Designing a minibinder against a Cytophagales STAS/SEC14 domain-containing protein

The target is a STAS/SEC14 domain-containing protein from Cytophagales.

Target sequence: MTKDTQMIYHSHFCKYAYYPEDKLLMGEWTNTDKLTQSIFKDELLKGELYAIEHCRPVCYLVDASKFWLPITPDTQRWMAENISPNYARYGLKKLAFLMSSEFITQLSIEQTNNTTFVRGVEKKHFEEEQPALNWLKS

Starting minibinder: MSEEKLEEVKDLARKLKKAAGFLELILKESNDSPRDLEIMRQYYDSVKKHYRKFLRLSKDMSPEEREEVEKLFEPSELEEVLEEVKERIR

Predicted starting complex, target first:
């Protein structure tokens, strides 16, 4: 991991930083015990989508370890229409998730990944950051 | 049981309480499309798995420990919503 970084977006609930040398976007969720489906959608538009469009990352790591909002079917459908098509469009190849500590939330993330399937974008889940980074660089 | 094991049971109880609420939301928001029914089936299977783990771990509780855990999670509430999901995905 390079030491150079660009802070792209930072809110109460998440932050996105880009590492140009590795073409790596890193997203982190925090304070999610108060997160709602509506706020989650807004954060994806303002943070994730903005970062992917402007940075054009090849690799993306989402730290969902403190993401505790189970993603509802309505939100999953919304993401399939409004978010995930942009992954491949802007060049993303690999997306790694650090697993949520909450089983129902983690299952909803896995189901969201199935619902938002995009050809050409590999997705994988990890318990720890370093294995995820290793996989992203492979 | 040990303090560490009691905390594991309590943590699972809190998660199962949240899972029960989420299943109720799923029932309200989902339609009967094959996609939504498959999603519900996956949630059903996962929640049942964790509930069975909870039942196994809770067999070792003392009466005092059981009282503490029951404040976090009411099993009948989860069983009721699981049966409702089961009937819908048949």
């Amino acid at each position: 991991m390079t030491k150079d970084t660009q802070m792209i977006y930072h809110s109460h609930f998440c932050k996105y930083a880009y590492y140009p040398e590795d073409k790596l976007l890193m997203g982190e969720w925090t304070n999610t015990d108060k997160l709602t489906q509506s706020i989650f959608k807004d954060e994806l538009l303002k943070g994730e989508l903005y970062a992917i469009e402007h940075c054009r990352p090849v690799c993306y790591l989402v730290d969902a370890s403190k993401f505790w909002l189970p993603i509802t079917p309505d939100t999953q459908r919304w993401m399939a229409e409004n978010i995930s098509p942009n992954y491949a469009r802007y060049g993303l190849k690999k997306l790694a998730f650090l697993m949520s500590s909450e089983f129902i939330t983690q299952l909803s993330i896995e189901q969201t990944n199935n619902t938002t399937f995009v050809r050409g974008v590999e997705k994988k889940h990890f318990e720890e950051e370093q294995p995820a980074l290793n996989w992203l660089k492979s | 049981m040990s303090e560490e094991k009691l905390e594991e049971v309590k943590d699972l109880a809190r998660k199962l309480k949240k899972a029960a609420g989420f299943l109720e939301l799923i029932l309200k928001e989902s339609n009967d499309s094959p996609r939504d029914l498959e999603i519900m089936r996956q949630y059903y299977d996962s929640v049942k798995k964790h509930y069975r783990k909870f039942l196994r771990l809770s067999k070792d509780m003392s009466p005092e420990e059981r009282e503490e855990v029951e404040k976090l999670f009411e099993p009948s509430e989860l069983e009721e919503v699981l049966e409702e999901v089961k009937e819908r995905i048949r």

All structures and changes in binding described here are computed predictions, not measurements.

The first variant changes arginine 35 to tryptophan in the binder's second helix, and it ranks about level with the start. Arg35 rests against the target's Thr115 and sits near its Arg77, another positive charge. Tryptophan removes that possible repulsion but only grazes Thr115, so a gain and a loss may cancel. The starting design remains the current lead, on which each variant is built until one ranks higher.

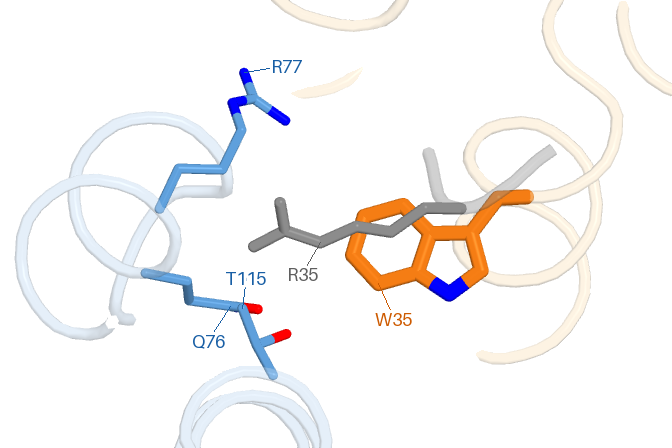
Arginine 35 to tryptophan near target Gln76, Arg77 and Thr115, with the old side chain in gray, the new one in orange and target residues in blue. Only one of the repeated predictions is pictured each time, with dashes for its possible hydrogen bonds; the discussion ignores those that don't recur across predictions.

Changing phenylalanine 22 to tryptophan, in the first helix, is predicted to diminish binding. Phe22 lies against the target's Pro70, Ile71 and Thr72, all in a loop, and its helical Ile104. The larger ring reaches target Trp68 and Leu107 but leaves Ile71 and Thr72, while binder Lys15 and Lys18 lose their hydrogen bonds to the target backbone. The fit along the loop seems to matter more than added surface.

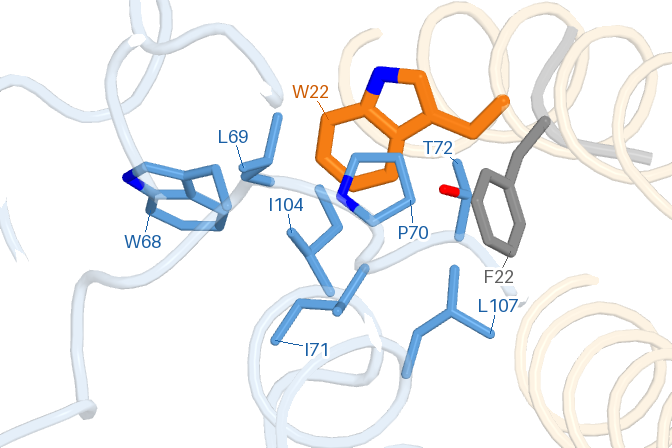
Phenylalanine 22 to tryptophan, with the target's Trp68 to Thr72 stretch, Ile104 and Leu107.

In the second helix, serine 46 to methionine is computed to be unfavorable. Serine hardly reaches the target's Phe103 and Leu107, whereas methionine settles against both. However, binder Lys18 loses its hydrogen bond to the backbone of target Trp68, and binder Phe22 parts from target Ile71. Filling this space may disturb more useful contacts.

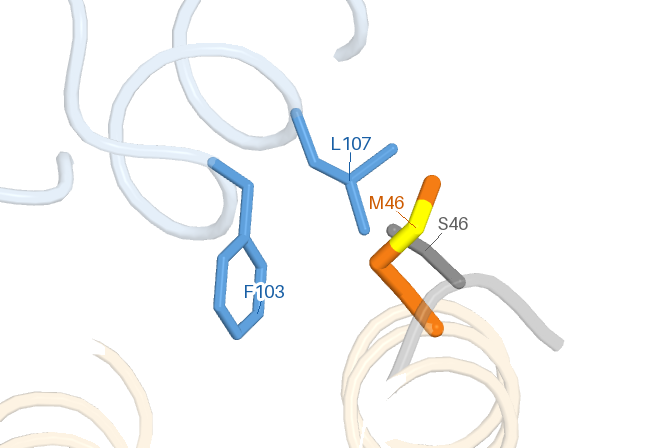
Serine 46 to methionine beside target Phe103 and Leu107.

One position along, valine 47 to isoleucine ranks far lower than the current lead. Valine skims the target's Phe103 and Ile104, and isoleucine makes firmer contact with Ile104. Meanwhile, binder Lys18 loses both its salt bridge to target Glu102 and its hydrogen bond to target Trp68, which may outweigh the hydrophobic gain.

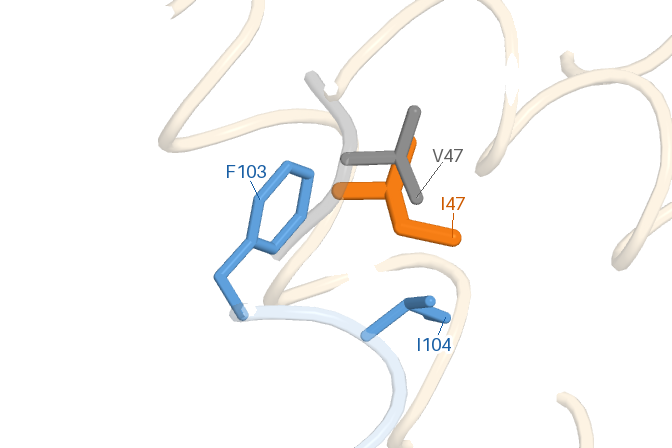
Valine 47 to isoleucine, shown with target Phe103 and Ile104.

The replacement of phenylalanine 22 to methionine is predicted to be damaging. Methionine keeps the ring's contacts with target Pro70, Thr72 and Ile104 but misses Ile71. Both side chains are hydrophobic, so the difference probably lies in shape, with a flexible chain covering the loop less well than a flat, rigid ring.

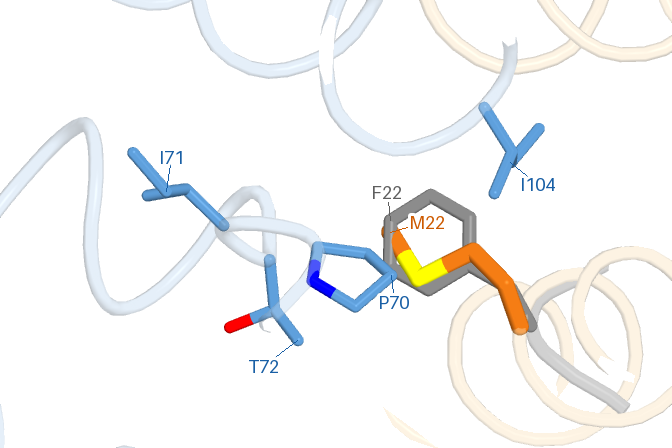
Phenylalanine 22 to methionine among target Pro70, Ile71, Thr72 and Ile104.

A variant with leucine 16 to phenylalanine, in the first helix, ranks lower. Leucine only brushes the target's Phe103, and the new ring leans against it. Pairing aromatic rings is often useful, but here the salt bridge between binder Lys18 and target Glu102 disappears, a possible reason for the drop.

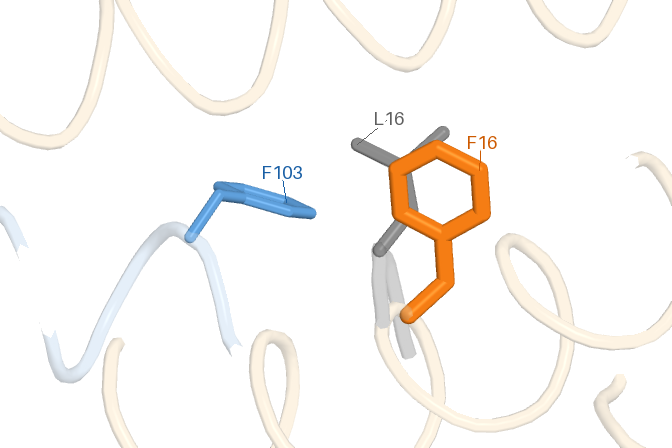
Leucine 16 to phenylalanine next to target Phe103.

Changing histidine 50 to isoleucine, in the second helix, is predicted to diminish binding sharply. Either residue touches the target's Phe103, but with isoleucine, binder Lys15 and Lys18 lose their hydrogen bonds to the backbone of target Ser101 and Trp68, respectively. Histidine's flat ring may seat this end of the interface in a way that a branched side chain cannot.

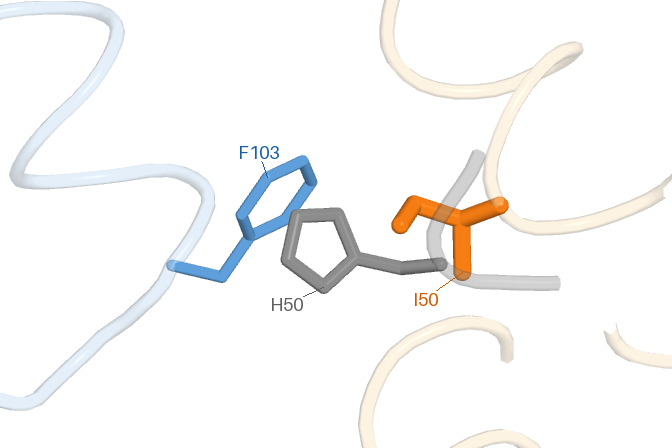
Histidine 50 to isoleucine alongside target Phe103.

Phenylalanine 22 to isoleucine is computed to be strongly unfavorable. Isoleucine retains target Pro70 and Ile104 and adds Leu107, but gives up Ile71 and Thr72. The hydrogen bonds from binder Lys15 and Lys18 to the target backbone go too. Tryptophan, methionine and isoleucine all lose the Ile71 contact, which suggests that phenylalanine matches this loop particularly well.

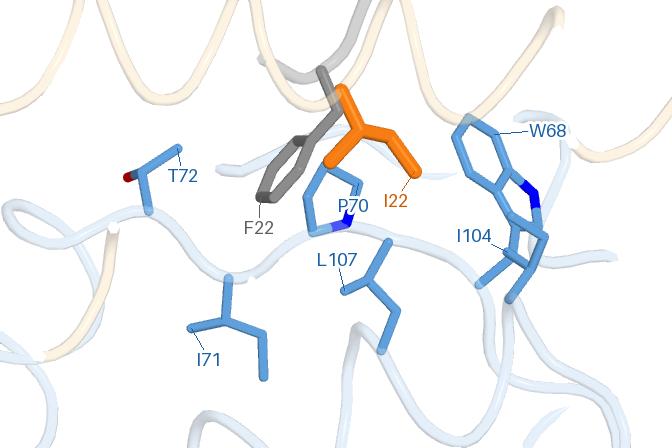
Phenylalanine 22 to isoleucine, with target Trp68, Pro70, Ile71, Thr72, Ile104 and Leu107.

With glutamine 42 to serine in the second helix, the design ranks lower. Gln42 forms a hydrogen bond with the target's Gln111, while serine makes only glancing contact with that residue and neighboring Glu110. Serine can form hydrogen bonds too, but it appears too short to span this gap.

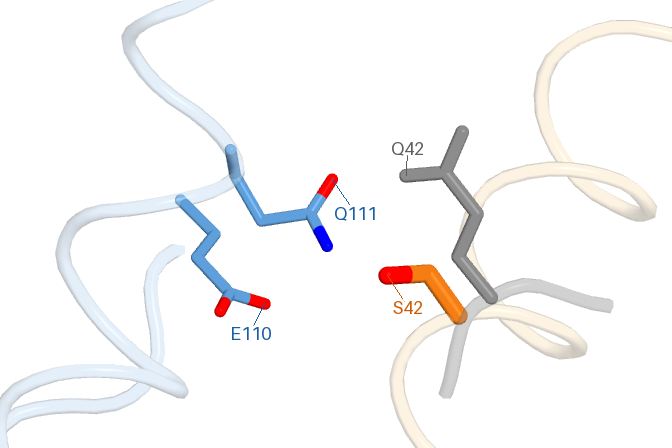
Glutamine 42 to serine opposite target Glu110 and Gln111.

Alanine 19 to leucine, in the first helix, is predicted to be tolerated, with no clear gain. Alanine nestles against the target's Phe103 and Ile104, while leucine meets its Trp68 and Ile104. Binder Lys15 and Lys18 lose their hydrogen bonds to the target backbone, but both now rest against Trp68, and Lys15 gains a salt bridge to target Glu102. The exchange looks even, and alanine stays.

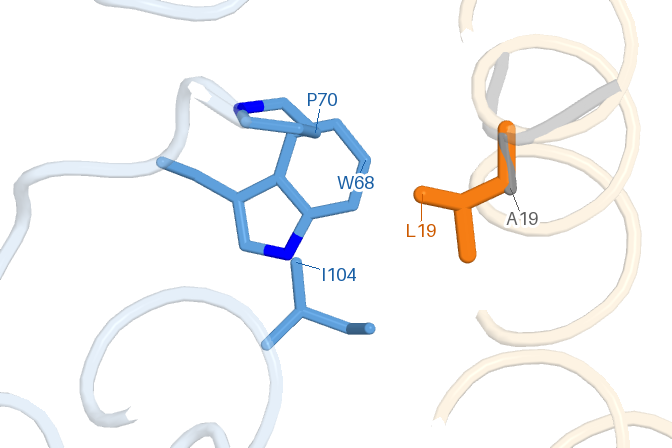
Alanine 19 to leucine near target Trp68, Pro70 and Ile104, with the old binder laid onto the new pose.

Changing arginine 35 to phenylalanine is computed to be unfavorable. The ring keeps contact with target Thr115 and lies against target Arg77 without arginine's like charge. Elsewhere, binder Glu29 loses its hydrogen bond to target Thr72. Since the larger tryptophan is tolerated here, that indirect loss is a likelier cause than bulk.

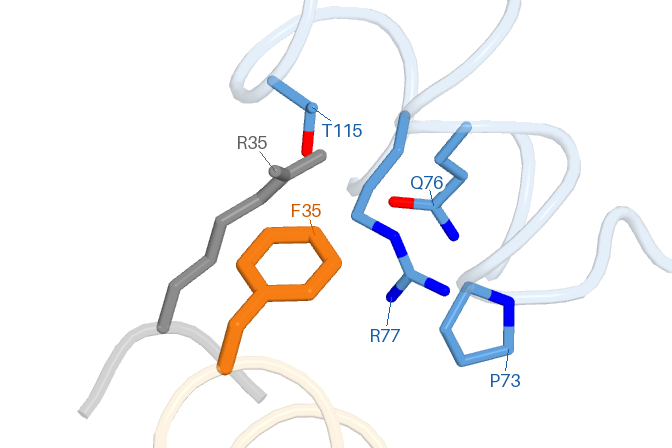
Arginine 35 to phenylalanine, with target Pro73, Gln76, Arg77 and Thr115.

Valine 47 to tryptophan leaves the ranking essentially unchanged and is not carried forward. Like valine, tryptophan only grazes target Phe103, and it lacks valine's light touch on target Ile104. Size alone therefore cannot explain the isoleucine result, which may have more to do with pressing on Ile104 and unsettling binder Lys18.

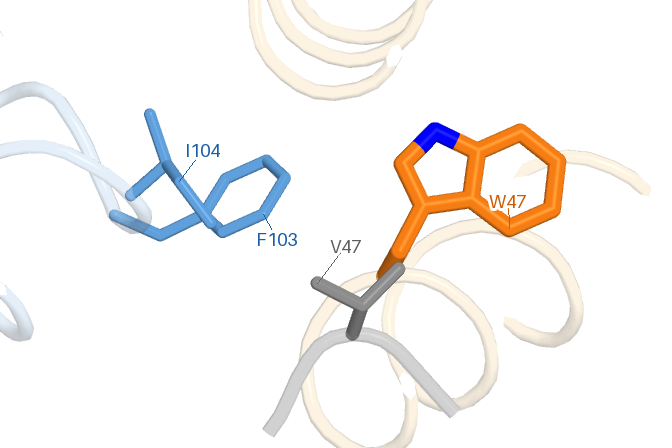
Valine 47 to tryptophan near target Phe103 and Ile104.

In the first helix, leucine 25 to histidine is computed to be neutral, so the current lead stands. Neither side chain makes lasting contact with the target, which probably explains the tolerance. Binder Glu29 loses its hydrogen bond to target Thr72 here as well, so that loss cannot fully account for the result with phenylalanine at position 35.

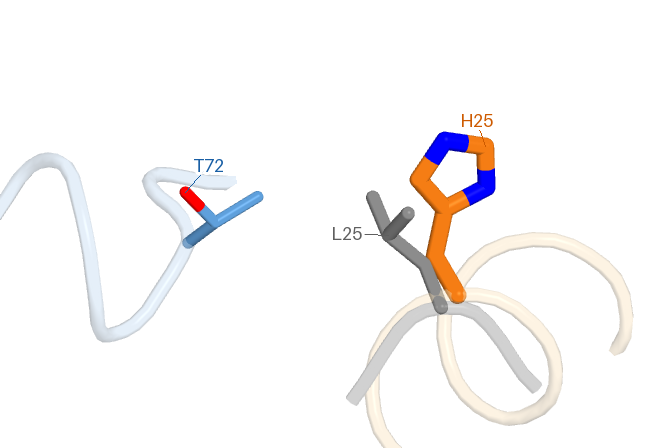
Leucine 25 to histidine, shown with target Thr72.

Next door, isoleucine 26 to valine is predicted to boost binding greatly, and this variant becomes the current lead. Both residues touch target Pro73, but valine is a carbon smaller. Binder Glu29 now reaches Pro73 and forms a hydrogen bond to the backbone of target Asp74, and binder Lys18 meets target Ile104. Binder Arg35 is also no longer close to the like charge of target Arg77. The smaller side chain may let the helix settle more snugly, outweighing a lost hydrogen bond between binder Tyr43 and target Gln111.

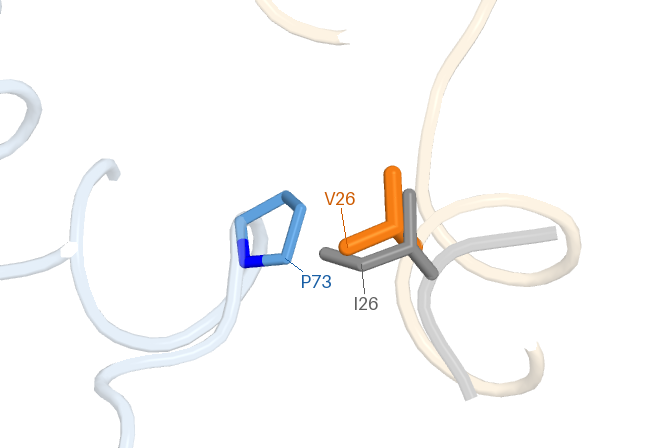
Isoleucine 26 to valine beside target Pro73.

With Val26 in place, glutamate 29 to lysine in the first helix ranks far lower. Glu29 sits near the target's negative Asp74, so reversing its charge might look helpful. Yet it also forms hydrogen bonds to target Thr72, to the Asp74 backbone and, through its own backbone, to target Arg77. Lysine merely touches Asp74. The hydrogen bond network appears to be worth much more than relief from a like charge.

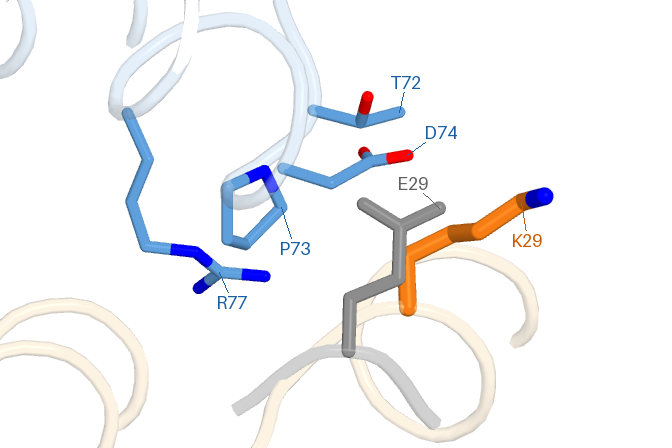
Glutamate 29 to lysine, with target Thr72, Pro73, Asp74 and Arg77.

Alanine 19 to tyrosine is predicted to be severely damaging. Tyrosine keeps target Ile104 and gains a hydrogen bond to target Glu102, but loses alanine's contact with target Phe103. Binder Lys15 also loses its hold on target Ser101, Glu102 and Phe103. Leucine is tolerated here in the starting design, so there seems to be some room, but perhaps too little for a long, rigid ring.

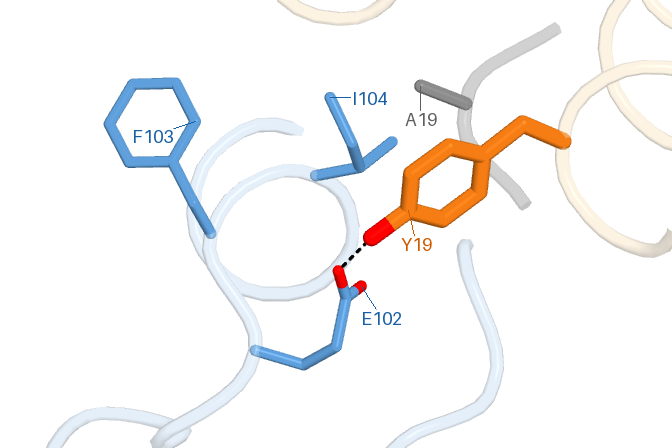
Alanine 19 to tyrosine among target Glu102, Phe103 and Ile104.

The replacement of lysine 15 to glutamine, in the first helix, is predicted to be advantageous, and it joins Val26 in the current lead. Both side chains lie against target Glu102 and Phe103. Lysine forms a hydrogen bond to the target backbone at Ser101, whereas glutamine does so at Phe103, and binder Leu16 now rests against Phe103 too. The shorter, neutral amide may draw the helix closer to this aromatic residue.

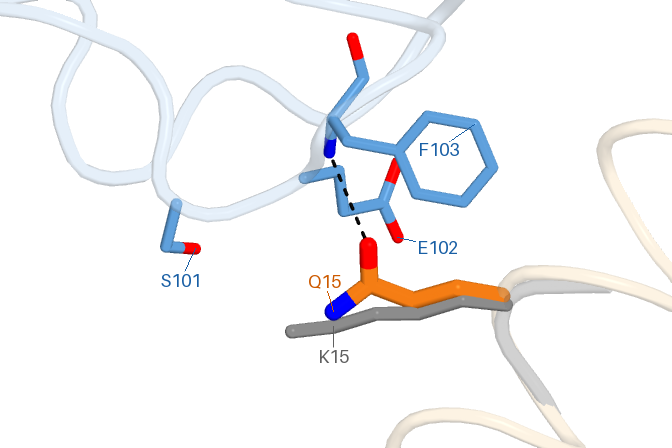
Lysine 15 to glutamine beside target Ser101, Glu102 and Phe103.

In the second helix, tyrosine 43 to glutamine ranks about even with the current lead and is not kept. Tyr43 forms a hydrogen bond to target Gln76 and spreads over target Ile104, Leu107, Ser108 and Gln111. Glutamine covers less, touching Ile104 and forming a hydrogen bond with Gln111. New contacts from binder Ile39 to target Pro73 and Gln111, and from binder Val47 to target Phe103, may compensate.

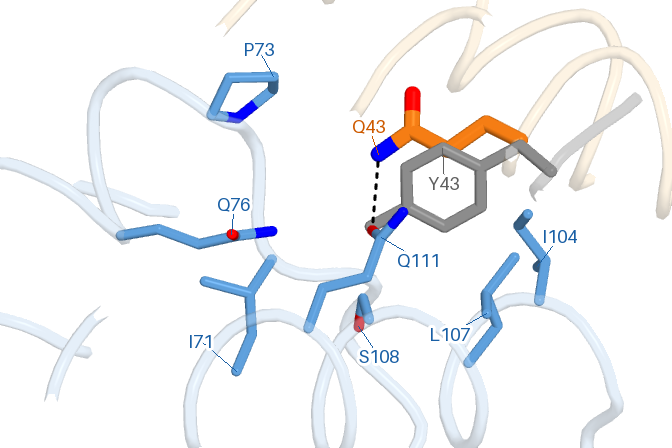
Tyrosine 43 to glutamine, with target residues including Gln76, Ile104, Leu107, Ser108 and Gln111.

Arginine 35 to asparagine is predicted to be tolerated without benefit, so arginine stays. In the current lead, Arg35 touches target Thr115 and forms a hydrogen bond with it. Asparagine has no persistent partner on the target, which suggests that these contacts contribute little overall.

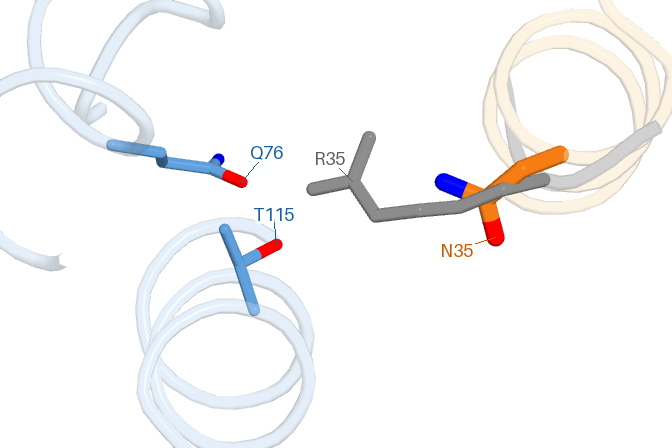
Arginine 35 to asparagine near target Gln76 and Thr115.

The best design overall carries isoleucine 26 to valine and lysine 15 to glutamine. It ranks far higher than the start, and its interface is predicted with confidence.

Final minibinder: MSEEKLEEVKDLARQLKKAAGFLELVLKESNDSPRDLEIMRQYYDSVKKHYRKFLRLSKDMSPEEREEVEKLFEPSELEEVLEEVKERIR

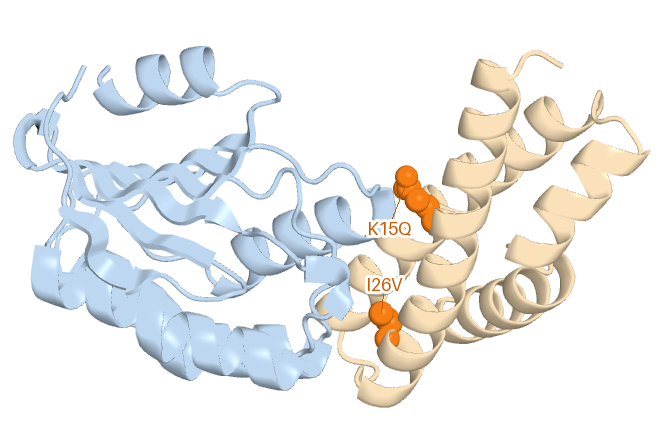
The final complex, with the target in pale blue, the binder in pale orange and the changed side chains, Gln15 and Val26, as orange spheres.

The predictions favor a binder whose first helix fits closely along the target from Trp68 to Asp74. That means phenylalanine at binder position 22 across the loop, a compact valine at 26 against target Pro73, and a hydrogen-bonding glutamate at 29 despite the nearby negative charge. Around target Glu102 and Phe103, they favor glutamine at binder position 15, alanine or leucine at 19, and histidine at 50. Binder Lys18 is never replaced, but its polar contacts are lost in many lower-ranked variants and seem worth preserving. Position 42 appears to need a polar side chain long enough to reach target Gln111, while 25, 35, 43 and 47 each accept at least one very different residue.

The predictions argue against larger hydrophobic residues at binder positions 16 and 46, tyrosine at 19, lysine at 29, phenylalanine at 35, and isoleucine at 22, 47 or 50. On this target, they favor a snug fit that preserves hydrogen bonds to the backbone over added hydrophobic bulk.